Interviewer: What surface does this minibinder cover on its target, the cupin type-1 domain of rice germin-like protein 3-8?

Designer: Its two helices lie across a largely hydrophobic patch of strands and neighbouring loops, with some polar and charged side chains alongside. All structures and outcomes here are computed rather than measured, with each replacement's effect inferred from a prediction of the interface.

Interviewer: The target sequence is: AGLAVASDTDNRFGFNVTAANAETFPGLNTLGVSIGRVDLAPGGVNPLHSHPRATELIHVVAGRVLAGFVSTAGEFYSKVLGEGETFVVPRGMIHFQYNVGGVAAQVITAFNSQMPGVVAAGSTLFGSDPEIPDAVLAKSFQVDAKIIK

The starting binder, our first reference, is: QSPYQQAMAMLINMMSMVRKLIAKIDESGDDSAEAREHKRALQAFLKFLERELAIARAKYEAEQAANQ

Round one changes binder alanine 44 to methionine and alanine 56 to valine. What happens?

Designer: Both sit in the second helix, where Ala44 grazes target Tyr98 and Ala56 has no lasting contact. The modelled interaction gets much stronger, and this variant becomes the reference. Met44 rests against target Tyr98 and Val100, and the binder shifts, its first helix gaining contacts with target Val70, Phe76 and Ile94 while its Gln5 leaves target Lys146 and Ile147. The longer side chain plausibly covers more hydrophobic surface, but neither replacement can be credited alone.

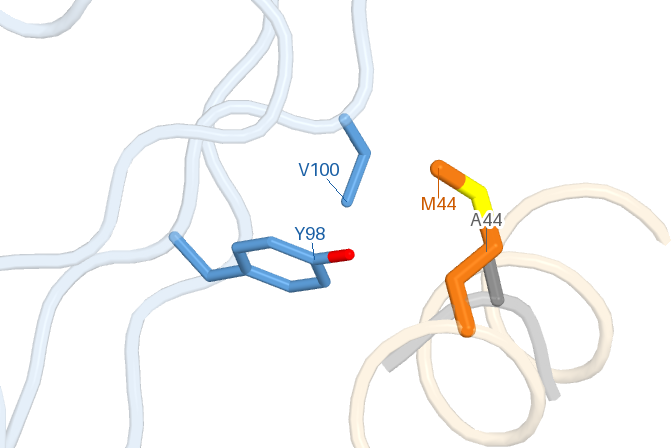
Alanine 44 to methionine, with the old side chain gray, the new one orange, and target Tyr98 and Val100 blue. The close-ups each come from a single predicted structure, whose polar contacts are dashed; the text goes by what most predictions agree on, which may be fewer bonds.

Interviewer: What about proline 3 to leucine with histidine 38 to glutamate?

Designer: Pro3, early in the first helix, has no regular target partner, while His38 in the second hydrogen-bonds to target Ser78. The variant ranks far lower, and its position on the target is uncertain. Disturbing that hydrogen bond is a plausible cause, though the proline replacement could contribute.

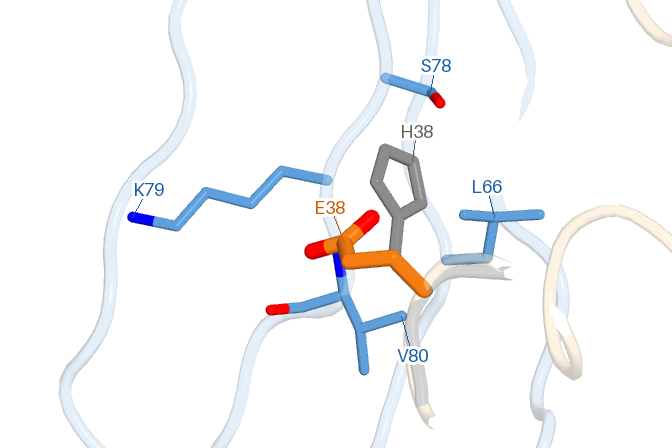
Histidine 38 to glutamate, overlaid on the reference pose near target Ser78 and Lys79.

Interviewer: And lysine 59 to histidine?

Designer: Lys59, late in the second helix, only brushes target Gly127 and Ser128. The modelled interaction gets much weaker. His59 makes no persistent contact, and the binder moves, gaining contacts near its N-terminus but losing those of Met10, Met14 and Met44 with target Ile94, Val70 and Tyr98, respectively. The lysine's own contacts don't explain so large an effect.

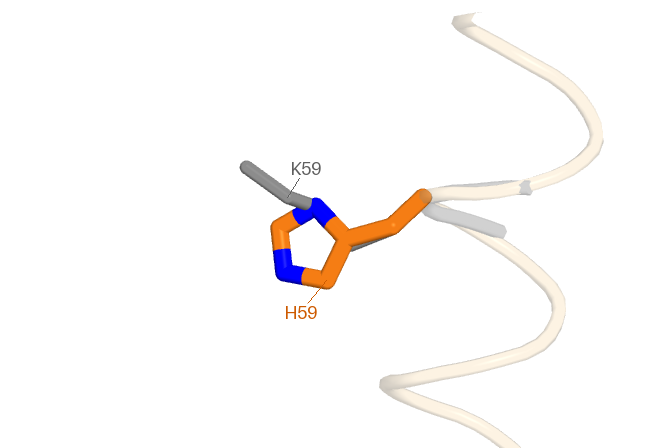
Lysine 59 to histidine, with the old binder overlaid on the new pose and no target residue close enough to draw.

Interviewer: Round four pairs alanine 41 to serine with phenylalanine 45 to isoleucine. Where do those sit?

Designer: On the second helix, facing the strands. Ala41 touches target Leu66 and Val100, and Phe45 lies against target Leu66, Phe96 and Tyr98. This pair ranks far below the reference, with no reliable placement. A hydroxyl may suit that oily surface poorly, and isoleucine lacks the ring's broad face, but the effects can't be separated.

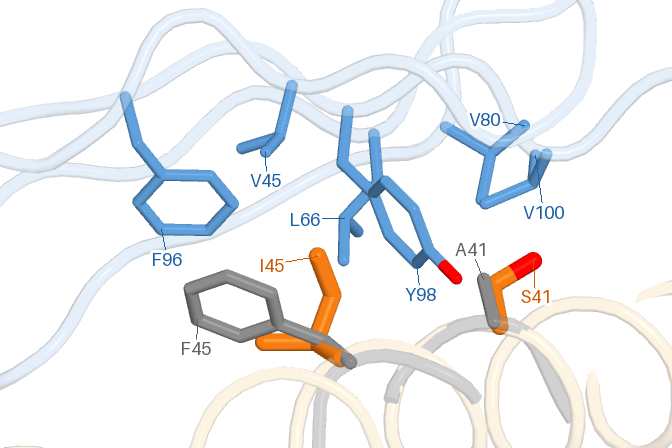
Alanine 41 to serine and phenylalanine 45 to isoleucine, overlaid on the reference pose near target Leu66, Phe96, Tyr98 and Val100.

Interviewer: How does glutamate 52 to glycine fare alongside isoleucine 55 to tyrosine?

Designer: Further along that helix, Glu52 forms a salt bridge with target Arg12 and leans on target Phe13, while Ile55 skims target Arg12 and Gly127. The modelled interaction is much weaker, and no dependable pose emerges. Glycine removes the charge and tends to loosen helices, and the bulky tyrosine may also interfere.

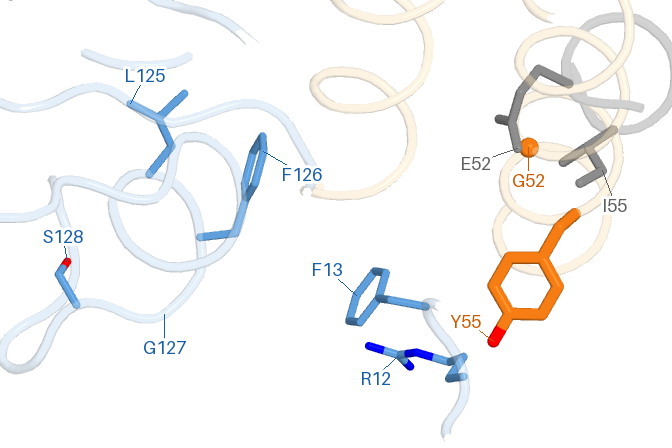
Glutamate 52 to glycine and isoleucine 55 to tyrosine, near target Arg12, Phe13 and Gly127.

Interviewer: What does glutamate 52 to glutamine do by itself?

Designer: It gives the partner of target Arg12 and Phe13 a similar shape without the charge. The design ranks far lower. Gln52 holds no steady contact, and as the binder shifts, its Met10, Met14 and Phe48 lose target Ile94, Leu48 and Phe13, respectively. In this reference, the salt bridge seems to help position the binder.

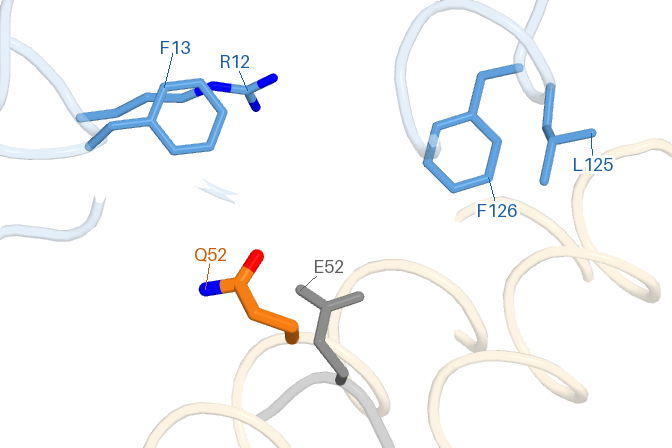
Glutamate 52 to glutamine, near target Arg12 and Phe13.

Interviewer: Next comes tyrosine 4 to valine with glutamate 52 to alanine.

Designer: Tyr4, in the first helix, has no consistent target contact, and Glu52 pairs with target Arg12. The result is a much weaker modelled interaction with no trustworthy pose. Alanine suits helices, so the lost charge is a likelier explanation than a loosened helix, although Val4 may share responsibility.

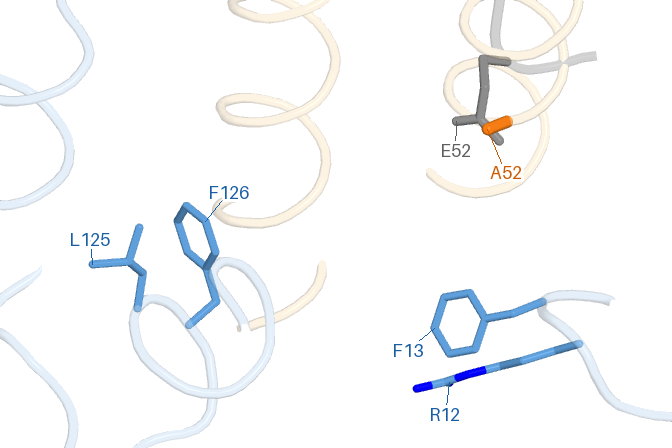
Glutamate 52 to alanine, near target Arg12 and Phe13.

Interviewer: Round eight takes methionine 14 to tryptophan and leucine 42 to valine. What follows?

Designer: From the first helix, Met14 touches target Leu48, Val70 and Phe76; from the second, Leu42 meets target Leu66 and Phe76. The variant ranks much lower. Trp14 adds target Ile94 and Phe96, but the pose changes, and binder Val42 and Met17 are both out of contact with target Phe76. Perhaps the large ring displaces the helices, or valine is too short. Extra contacts at one position don't guarantee a better overall fit.

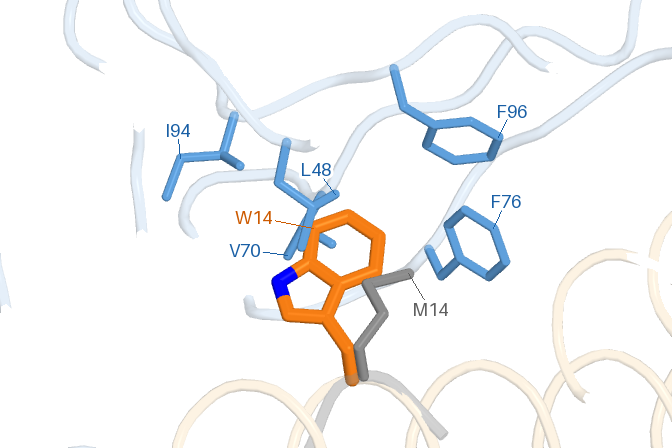
Methionine 14 to tryptophan, with the old binder overlaid on the new pose near target Leu48, Val70, Phe76, Ile94 and Phe96.

Interviewer: And phenylalanine 48 to tyrosine?

Designer: Phe48, in the second helix, sits against target Phe13 and Val45. The modelled interaction gets stronger, so Tyr48 joins Met44 and Val56 in the reference. It keeps target Val45 but not Phe13, while binder Met10 trades target Ile94 for Leu48 and Ala121. A hydroxyl may suit the edge of the patch, though no new hydrogen bond appears to explain the gain.

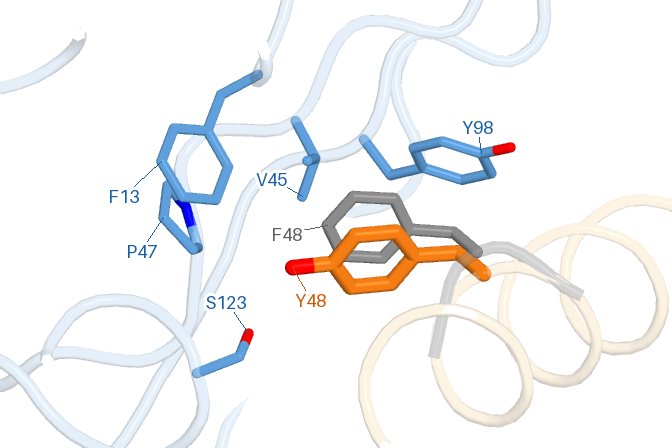
Phenylalanine 48 to tyrosine, near target Phe13, Val45 and Tyr98.

Interviewer: What comes of histidine 38 to arginine plus glutamate 52 to methionine?

Designer: His38 now hydrogen-bonds to the side chain and backbone of target Ser78, and Glu52 still pairs with target Arg12. This design falls far down the ranking and cannot be placed with confidence. Arginine probably fails to reproduce histidine's geometry, and methionine cannot form a salt bridge; either could matter.

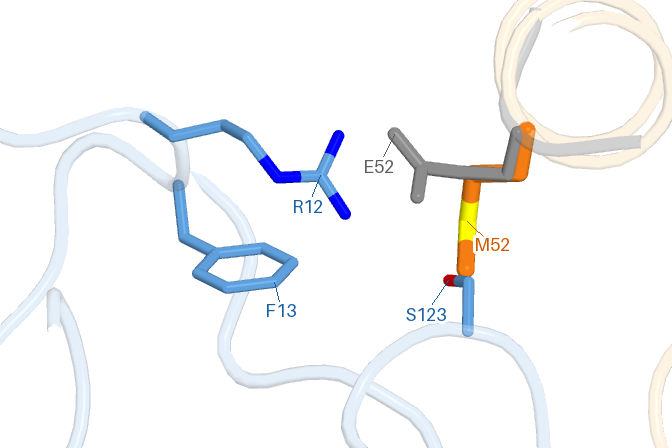
Glutamate 52 to methionine, overlaid on the reference pose near target Arg12 and Phe13.

Interviewer: Round eleven is phenylalanine 45 to aspartate.

Designer: The ring being replaced nestles among target Leu66, Phe96 and Tyr98. The modelled interaction becomes far weaker, leaving the pose unresolved. Aspartate likely gives up that packing and brings a charge, which prefers water, onto a hydrophobic surface.

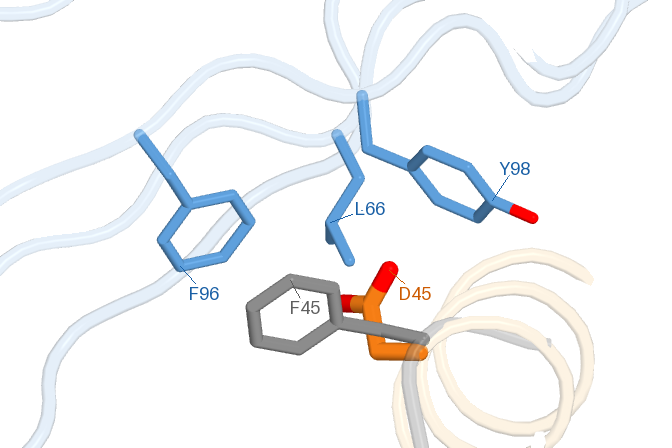
Phenylalanine 45 to aspartate, overlaid on the reference pose near target Leu66, Phe96 and Tyr98.

Interviewer: How about methionine 17 to leucine?

Designer: Met17, in the first helix, contacts target Val70 and Phe76. The ranking is essentially unchanged, and the reference keeps methionine. Leu17 touches the same residues, suggesting that a similarly sized hydrophobic side chain serves equally well.

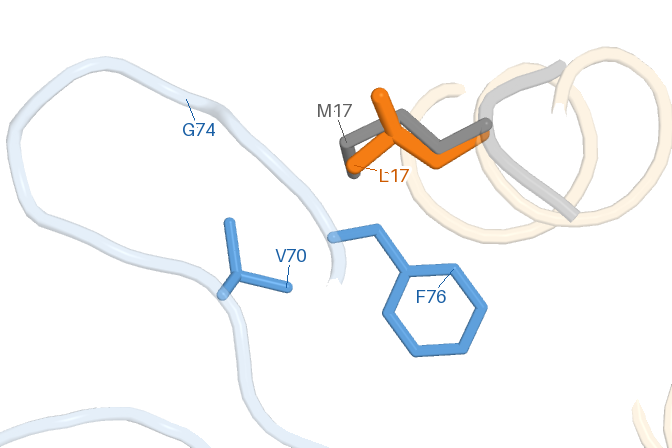
Methionine 17 to leucine, near target Val70, Gly74 and Phe76.

Interviewer: And alanine 41 to methionine together with methionine 44 to arginine?

Designer: Ala41 lies against target Leu66 and Val100, and Met44 against target Tyr98 and Val100. The combination ranks far lower and yields no convincing pose. Methionine may crowd the space alanine fits, or arginine's charge may be unwelcome on this nonpolar patch.

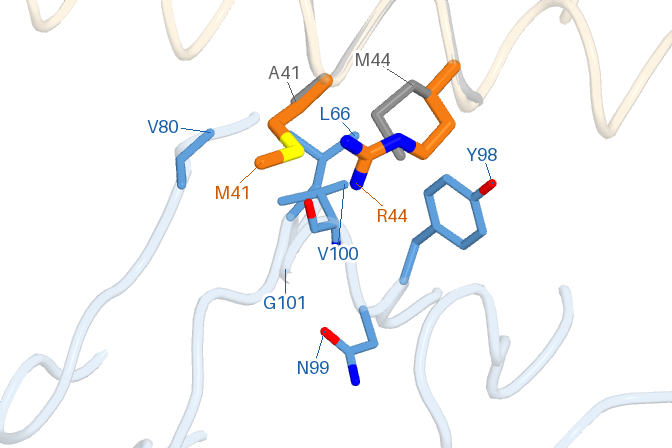
Alanine 41 to methionine and methionine 44 to arginine, overlaid on the reference pose near target Leu66, Tyr98 and Val100.

Interviewer: What happens with alanine 41 to threonine alone?

Designer: Only the methyl group facing target Leu66 and Val100 changes. The modelled interaction gets much weaker, with no well-defined placement. Together with the serine and methionine variants, which each carry another replacement, this suggests a tight site that tolerates little added bulk or polarity.

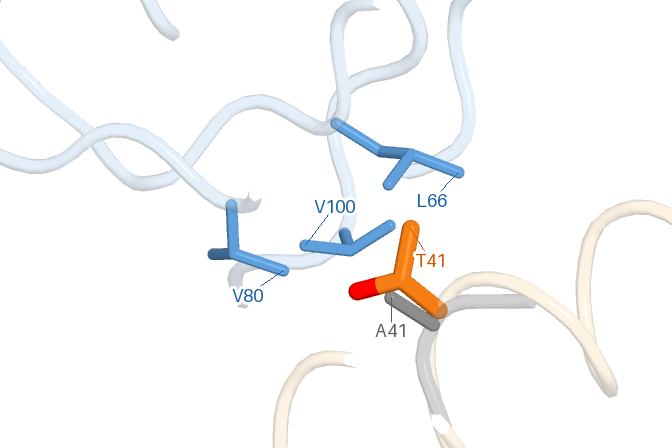
Alanine 41 to threonine, overlaid on the reference pose near target Leu66, Val80 and Val100.

Interviewer: Round fifteen combines phenylalanine 45 to tyrosine and glutamate 52 to glutamine. How does it compare?

Designer: Phe45 contacts target Leu66, Phe96 and Tyr98, and Glu52 bridges to target Arg12. The variant ranks about level with the reference and isn't carried forward. Tyr45 keeps the ring's contacts, Gln52 just grazes target Gly127, and binder Ala7 and Ile55 pick up target Ser123 and Gly127, respectively. So the salt bridge isn't always required. Tyr45 may compensate, but so might Tyr48, which is absent from the glutamine variant of round six.

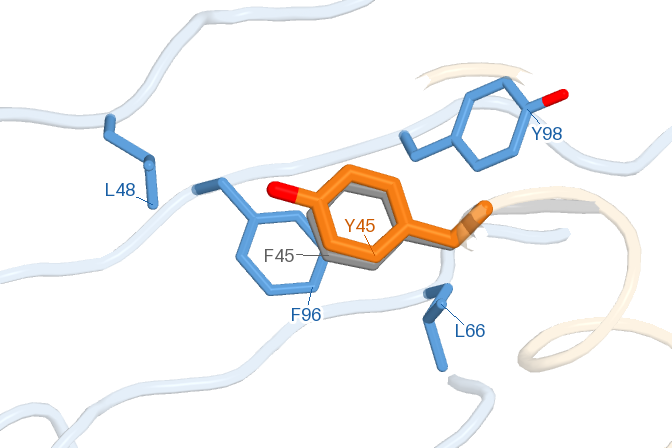
Phenylalanine 45 to tyrosine, near target Leu48, Leu66, Phe96 and Tyr98.

Interviewer: What about histidine 38 to asparagine?

Designer: His38 is the hydrogen-bond partner of target Ser78. With asparagine the design ranks far lower, and its pose is uncertain. Asparagine can hydrogen-bond too, so histidine's reach and ring shape probably matter beyond polarity alone.

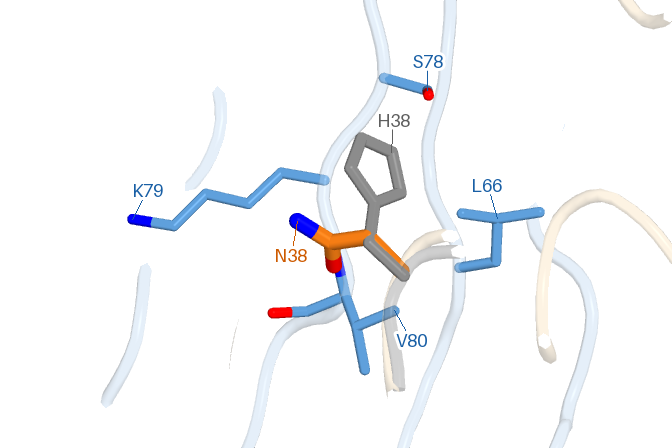
Histidine 38 to asparagine, overlaid on the reference pose near target Ser78 and Lys79.

Interviewer: And glutamate 52 to tyrosine?

Designer: This again replaces the acidic partner of target Arg12. The modelled interaction is much weaker, and no reliable arrangement emerges. The likely reason is that the salt bridge goes with nothing to offset it, and the ring may be hard to accommodate.

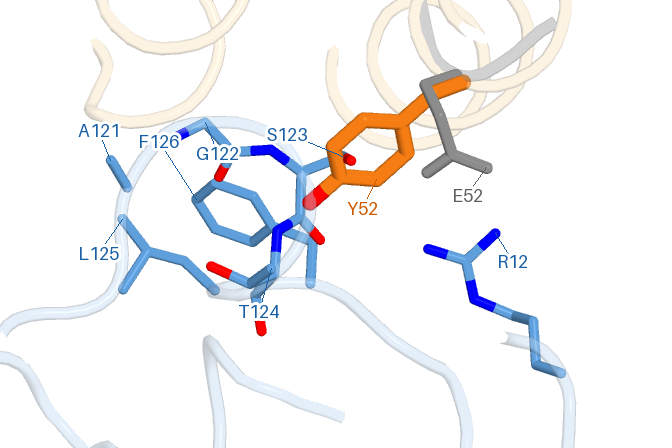
Glutamate 52 to tyrosine, overlaid on the reference pose near target Arg12, Ser123 and Phe126.

Interviewer: Which design ranks highest overall?

Designer: The reference from round nine, carrying alanine 44 to methionine, phenylalanine 48 to tyrosine and alanine 56 to valine. It ranks far above the start and has a confidently predicted interface, in which Val56 touches target Phe126. Its sequence is: QSPYQQAMAMLINMMSMVRKLIAKIDESGDDSAEAREHKRALQMFLKYLERELAIVRAKYEAEQAANQ

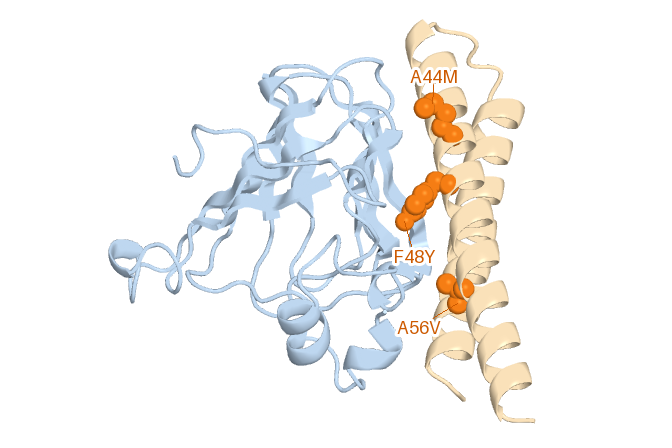
The whole final complex, with the target pale blue, the binder pale orange and side chains that differ from the start as orange spheres.

Interviewer: So what does this target want from a binder?

Designer: The predictions favor a closely fitted hydrophobic face. On the binder's second helix, that means small alanine at 41 against target Leu66 and Val100, and an aromatic ring at 45 against target Leu66, Phe96 and Tyr98. They also favor tyrosine at 48 and, as a pair, methionine at 44 and valine at 56. Binder Met14, Leu42 and either methionine or leucine at 17 cover the area around target Phe76.

Flanking that face, they favor histidine at 38 for target Ser78 and glutamate at 52 for target Arg12, with glutamine holding level only alongside tyrosines at 45 and 48. They disfavor added bulk or polarity at 41, aspartate at 45, tryptophan at 14 combined with valine at 42, and, for unclear reasons, histidine in place of binder Lys59.